# Side-chain replacements in a minibinder against a winged helix-turn-helix regulator

A histidine, able both to pack as a flat ring and to form hydrogen bonds, sat among leucines and arginines on a helix of the binding site. It belonged to the target, a winged helix-turn-helix transcriptional regulator from Actinomycetes, possibly represented here by a single domain. All structures were computed models of the target with its binder, and all outcomes were predicted from them rather than measured.

Target sequence: MGALDWQIQSAALSALHRALRVIWELQQEPAGFRELRRRADAMSSSVLTDRLRELTEAGIVATDADGVYHLTELGNALRPSLEPLRVWAERWSTELSARQGDDDS

Starting binder sequence: SIPLLQLYLADISFFFDGEMLRRLDRIYDRLERKGVSLVEYAERVSRGLARRERRRGHLTPEEAMEIMEEAADRLVAAA

The predicted pose of the binder on its target:
Amino acid sequence: MGALDWQIQSAALSALHRALRVIWELQQEPAGFRELRRRADAMSSSVLTDRLRELTEAGIVATDADGVYHLTELGNALRPSLEPLRVWAERWSTELSARQGDDDS
Amino acid sequence: SIPLLQLYLADISFFFDGEMLRRLDRIYDRLERKGVSLVEYAERVSRGLARRERRRGHLTPEEAMEIMEEAADRLVAAA
């Protein structure tokens, strides 16, 4: 499970980041495809299309009759759901540093 | 792997700051364009974070992003 497993994990990380970027942009303001492309200028049209499709299928994003994307209620709930994890991650970073200092024997 | 987990958690932490997400988006675009292994990137980032945390015990989000950008710059230049 060496190199192939790492490639899968790496692709998942990039895809997660792109999805989070789209969700963040839509949290600021609903937007059509062209506006999202402009806001996320490092993301190609195909990558953005794939993320929007996936997020729509997952119930996180929806589109109206005019082609404007917005976050669903579930999509809007993501930010407060991630806050405790962010706090935990800060604690973990501190704990890891302390263990490295203590384990110098 | 701990380095990959650190990158996942950084991405989640940066979700709360759109400027940080934009900078990270550019990092991944550059790494992908040059065919740089994200495993190698994660390992280099992990070492940089550990060095800074040993000195201070805690990193600000900007310090973490600078380390991540430096790692990307070095690996892209070497590719």
């Amino acid at each position: 499970m060496g190199a192939l497993d790492w490639q899968i994990q790496s692709a998942a990380l990039s895809a997660l980041h792109r999805a989070l970027r789209v969700i963040w942009e839509l949290q600021q303001e609903p937007a059509g495809f062209r506006e999202l492309r402009r806001r996320a200028d490092a993301m190609s049209s195909s990558v953005l299309t794939d993320r929007l499709r996936e997020l729509t299928e997952a119930g996180i994003v929806a589109t109206d009759a005019d082609g404007v994307y917005h976050l669903t209620e579930l999509g809007n709930a993501l930010r407060p759901s991630l806050e405790p994890l962010r706090v935990w991650a800060e604690r973990w970073s501190t704990e890891l540093s302390a263990r490295q200092g203590d384990d110098d024997s | 792997s701990i380095p990959l987990l650190q990158l996942y958690l950084a991405d989640i932490s940066f979700f709360f700051d759109g400027e940080m997400l934009r900078r990270l988006d550019r990092i991944y675009d550059r790494l992908e364009r040059k065919g740089v292994s994200l495993v190698e990137y994660a390992e280099r980032v992990s070492r940089g974070l550990a060095r800074r945390e040993r000195r201070r015990g805690h990193l600000t989000p900007e310090e973490a992003m600078e380390i991540m950008e430096e790692a990307a710059d070095r690996l892209v230049a070497a590719a």

The 79-residue binder laid its first helix across a largely nonpolar target surface that included L13, L82 and W92. Its second helix faced the target's histidine, H17, along with R18 and R21. Each variant was made from the best design so far and compared with it, and replacements were carried forward only where stated.

## E53→A

E53, in the binder's third helix, touched and hydrogen-bonded to target S97. Alanine was predicted to be tolerated. It still rested against S97, suggesting that the lost hydrogen bond had contributed little.

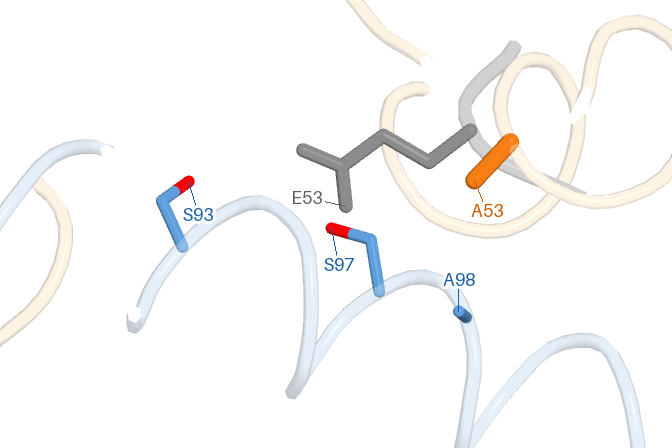
E53→A is shown near target S93, S97 and A98, with the old side chain gray, the new one orange and target residues blue. These views use one predicted model apiece and draw its polar contacts as dashes; a bond that most other predictions lack is treated as absent in the text.

## Y28→K

Lysine replaced Y28, whose ring in the binder's second helix lay against target L13 and H17. Predicted affinity decreased, and the complex could not be modelled reliably. A flexible, charged chain probably covered these residues less well than a broad ring.

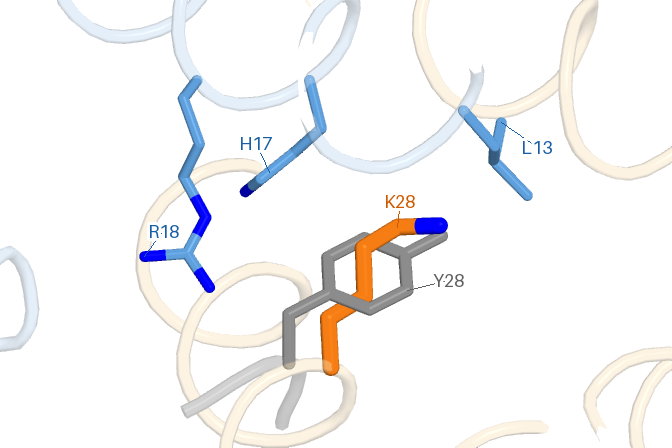
Y28→K is shown with target L13, H17 and R18.

## E53→F

Binder E53, the hydrogen-bond partner of target S97, became phenylalanine. Predicted affinity was essentially unchanged. The ring met S97 as alanine had, so neither size nor charge seemed important here.

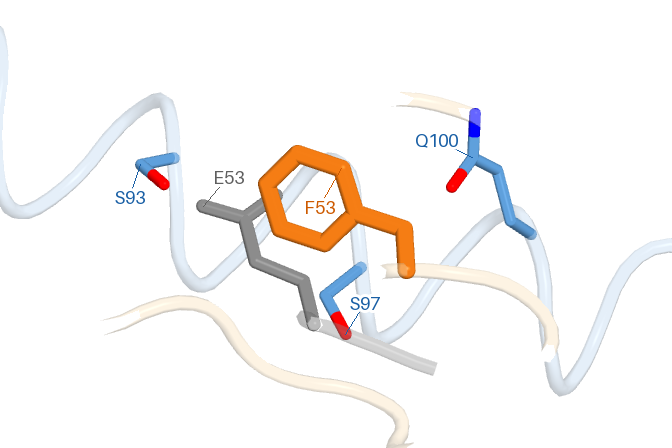
E53→F appears beside target S93, S97 and Q100.

## G18→P

G18, early in the binder's second helix, only grazed target W24. Its replacement with proline was predicted to be damaging. Proline made fuller contact with W24, so the contacts did not explain the loss; its rigid ring may have strained the backbone.

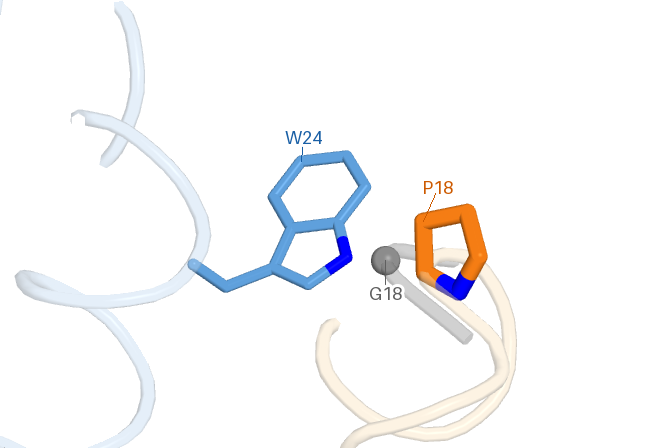
G18→P is drawn next to target W24.

## F16→L + L21→A

Binder F16, in the first helix, lay against target R79, L82, E83 and R86, while binder L21, in the second, met target R21 and W24. With both side chains made smaller, predicted affinity decreased sharply. No dependable arrangement of the complex emerged. Lost nonpolar surface was a likely cause, though the two effects could not be separated.

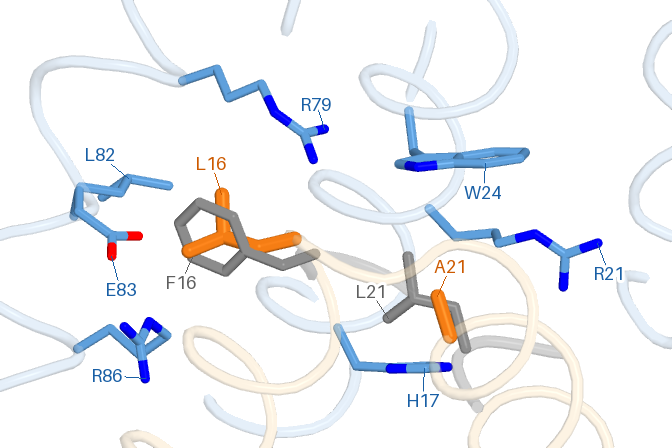
F16→L + L21→A is shown with target R21, W24, R79, L82, E83 and R86.

## L9→E

Glutamate replaced L9, which projected from the binder's first helix onto target A89 and W92. This was predicted to be severely damaging, and the binder's placement became uncertain. Burying a carboxylate against nonpolar residues would probably cost it its water without offering a partner in return.

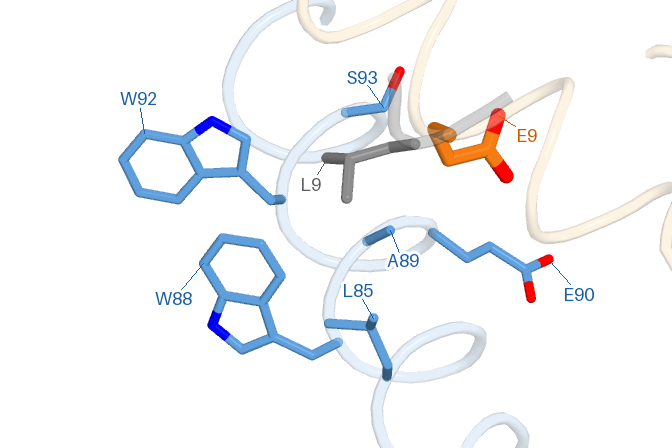
L9→E appears among target L85, W88, A89 and W92.

## R54→Q

R54, in the binder's third helix, brushed target Q100. Changing it to glutamine left predicted affinity about level. The new residue had no persistent target contact, consistent with a peripheral position.

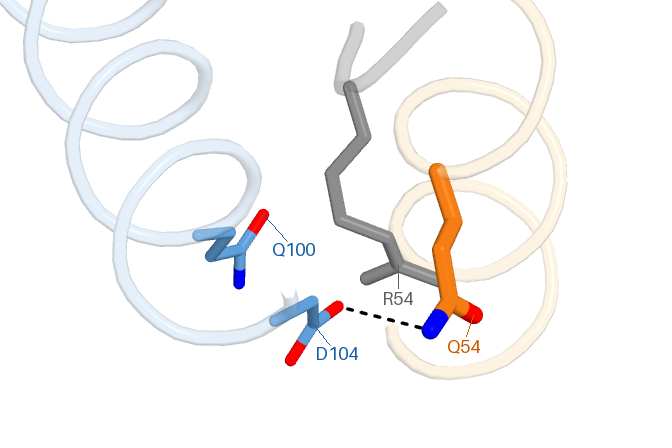
R54→Q is shown near target Q100 and D104.

## L9→K + F15→V

Binder L9 touched target A89 and W92, and F15, on the same helix, spanned target L20, I23, W24, Q27, R79 and L82. Introducing lysine and valine greatly decreased predicted affinity, leaving no trustworthy model of the contacts. Charge at position 9 may again have been unsuitable, and valine probably lacked the ring's reach, but neither replacement was tested alone.

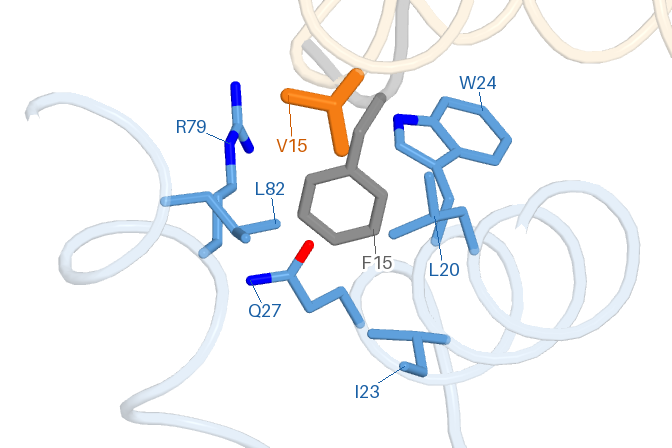
F15→V is drawn with target L20, I23, W24, Q27, R79 and L82.

## V39→T

V39, in the binder's third helix, leaned on target W6. Threonine was predicted to be tolerated. It preserved that contact, presumably because its branched shape resembles valine's.

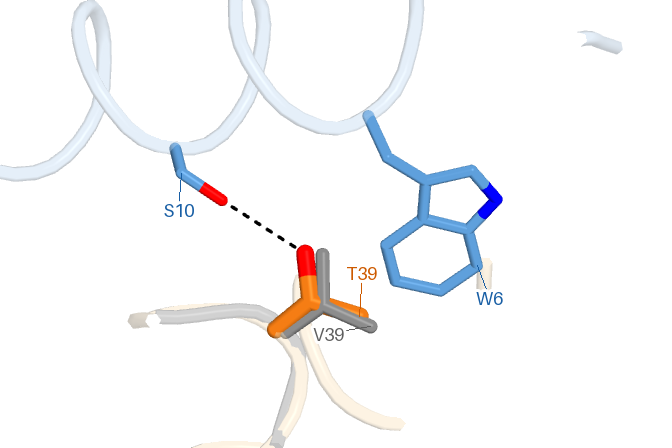
V39→T appears beside target W6 and S10.

## L21→Q + R54→K

Binder L21 packed against target R21 and W24, whereas binder R54 only skimmed target Q100. Together, the replacements were predicted to be damaging. Q21 made only glancing contact with target H17, L20 and R21, K54 had no steady partner, and binder Y28 lost target L13. Since position 54 had tolerated glutamine, the loss of leucine packing was the likelier cause.

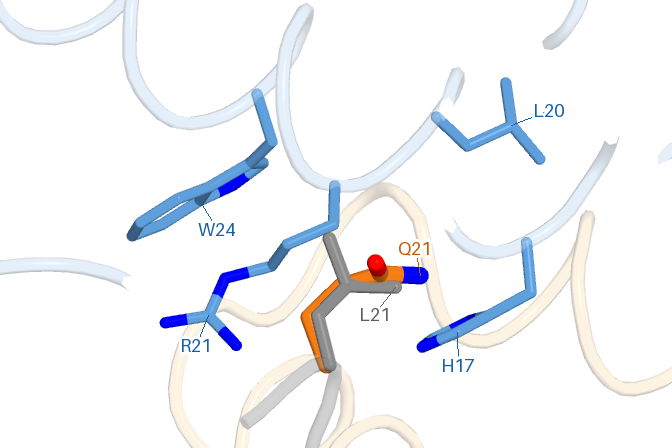
L21→Q is shown with target H17, L20, R21 and W24.

## H58→P

Proline replaced H58, a binder loop residue in marginal contact with target T94. Predicted affinity increased, and this variant became the best design so far. Proline's own contact with T94 remained faint. Elsewhere, binder D25 and L38 gained backbone hydrogen bonds to target R18 and S10, respectively, and binder D29 reached target A42. A stiffer loop may have helped indirectly by adjusting how the helices sat.

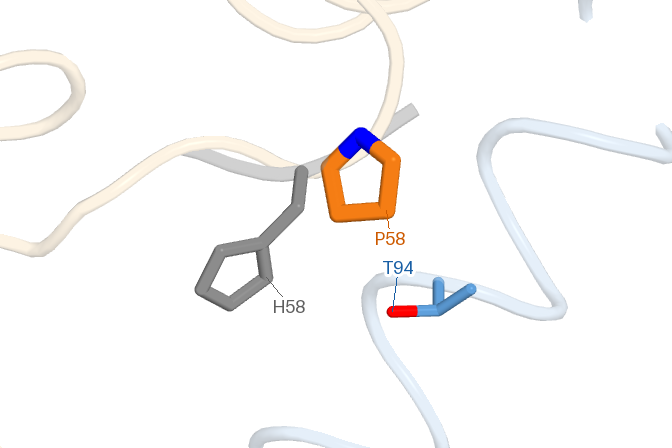
H58→P is drawn next to target T94.

## S13→R + L38→E

Binder S13, in the first helix, touched target R86. Binder L38, in the third, lay against target S10, L13 and S14, with a backbone hydrogen bond to S10. The paired replacements were predicted to be advantageous and were carried forward with H58→P.

R13 extended along target R86, A89 and E90 and hydrogen-bonded to S93. E38 touched target A11 and L13 and hydrogen-bonded to the backbone of A12, L13 and S14. Its carboxylate probably suited available backbone amides, while arginine may have benefited from the acidic E90 nearby. Either or both could have produced the gain.

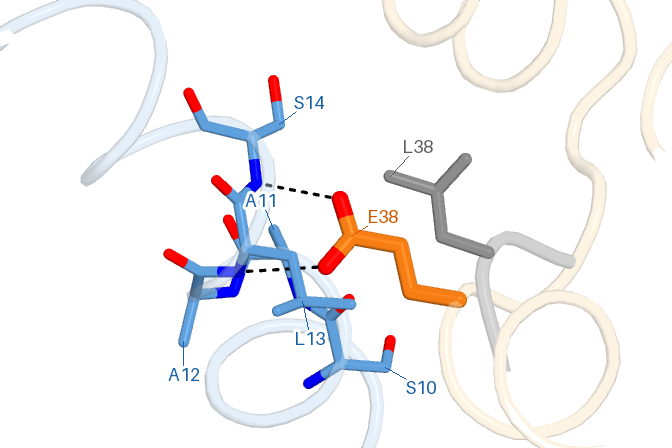
L38→E appears with target S10, A11, A12, L13 and S14.

## D11→Q

D11, in the binder's first helix, hydrogen-bonded to target H17 and touched both H17 and L20. With glutamine there, predicted affinity decreased. Q11 still touched H17 but bonded instead to the backbone of target L13, and binder L21 lost a backbone hydrogen bond to H17. The shorter, charged aspartate seemed the better partner for the histidine.

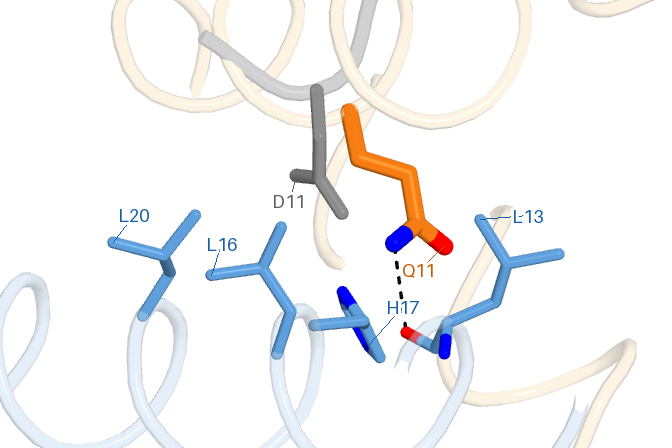
D11→Q is shown among target L13, L16, H17 and L20.

## D25→L

D25, in the binder's second helix, hydrogen-bonded to target H17 and formed salt bridges with R18 and R21. Leucine was predicted to be highly damaging, and no reliable binding geometry was found. A hydrocarbon side chain can form neither interaction, so this basic patch was probably left without a central partner.

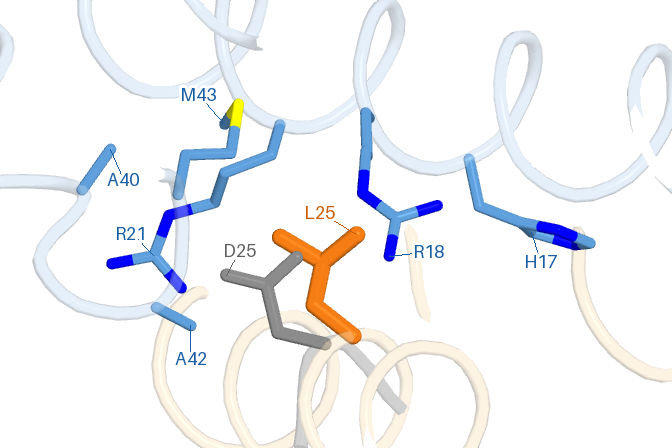
D25→L is drawn with target H17, R18, R21 and A42.

## L5→Q + R22→K

Binder L5, in the first helix, rested on target W92, and binder R22, in the second, sat near the similarly charged target R21. Predicted affinity decreased steeply when both were replaced. Q5 scarcely reached W92, and K22 lightly touched target R21 and E25. Because lysine preserved the charge, lost packing on the tryptophan was the more plausible explanation, although it was not isolated.

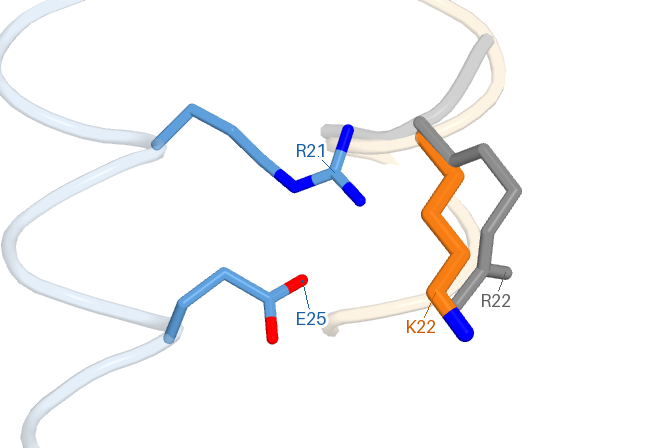
R22→K appears near target R21 and E25.

## Q6→I

Q6, in the binder's first helix, lay across target W92 and L96. Isoleucine was predicted to be strongly damaging. It kept W92 but lost L96, and binder R13 lost its hydrogen bond to target S93. The shorter, branched side chain may have fitted poorly despite being more hydrophobic.

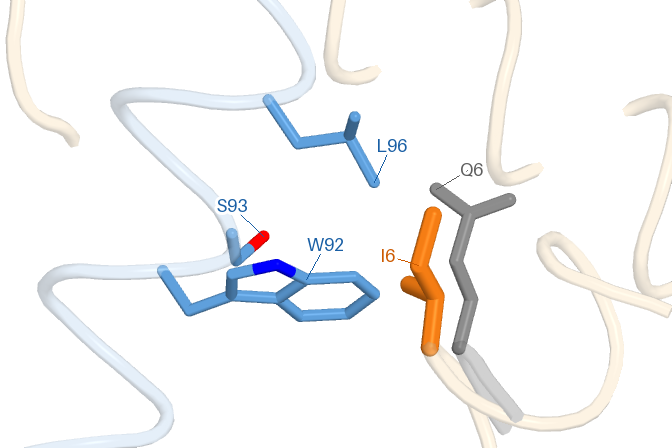
Q6→I is shown with target W92, S93 and L96.

## L24→G

Glycine replaced L24, which pressed against target H17 from the binder's second helix. The change was predicted to be advantageous and joined the best design so far. G24 hardly met H17, and binder L21 gained contact with target L20. Several contacts disappeared, including the bond from binder R13 to target S93, which therefore seemed dispensable. The contacts did not clearly explain the gain, and glycine usually destabilizes helices, but removing bulk may have eased crowding around H17.

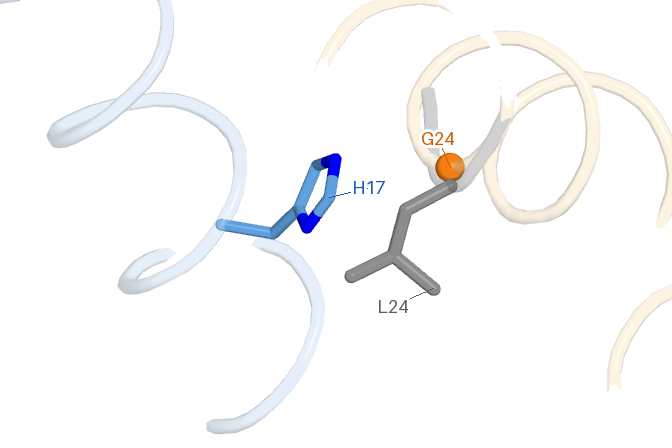
L24→G is drawn beside target H17.

## Y28→L

Binder Y28, by then covering target L13, S14 and H17, became leucine. A large decrease in predicted affinity followed. L28 touched target S14, H17 and R18 but not L13, and binder E32 lost its salt bridge to R18. Taken with the lysine variant, this suggested a need for the ring's shape and reach, beyond hydrophobicity alone.

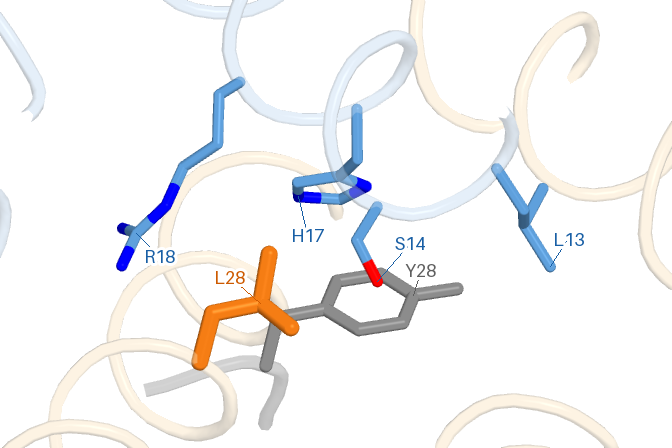
Y28→L appears with target L13, S14, H17 and R18.

## The final design and the target's preferences

The best design overall carried S13→R + L24→G + L38→E + H58→P. Its predicted affinity was far higher than that of the starting binder, and its interface was modelled with confidence.

Final binder sequence: SIPLLQLYLADIRFFFDGEMLRRGDRIYDRLERKGVSEVEYAERVSRGLARRERRRGPLTPEEAMEIMEEAADRLVAAA

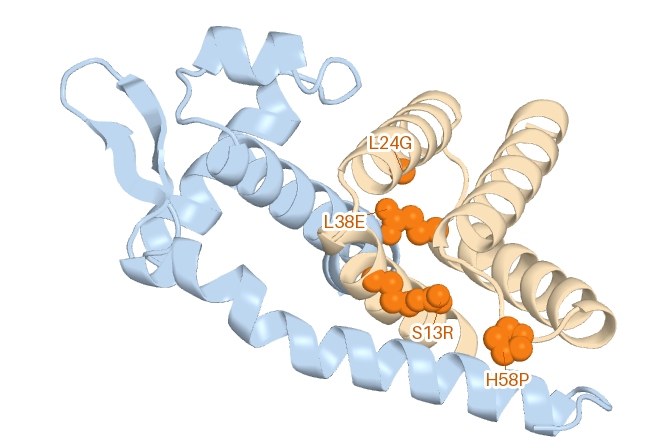
The whole final complex is shown with the target pale blue, the binder pale orange and the side chains that differ from the start as orange spheres.

On the binder's first helix, the predictions favored leucine at position 9 against target A89 and W92, and glutamine at 6 reaching W92 and L96. Paired variants also supported, less directly, keeping large nonpolar side chains at binder positions 5, 15, 16 and 21. Around target H17 and its neighboring arginines, the predictions favored aspartates at binder positions 11 and 25, tyrosine at 28 and glycine over leucine at 24. Proline was preferred at loop position 58, as was the combination of arginine at 13 with a backbone-binding glutamate at 38. Binder positions 39, 53 and 54 tolerated the single replacements tried.

The models argued against burying charge at binder position 9, putting proline at 18 or isoleucine at 6, giving up the ring at 28, and removing the acids that faced the target's histidine and arginines.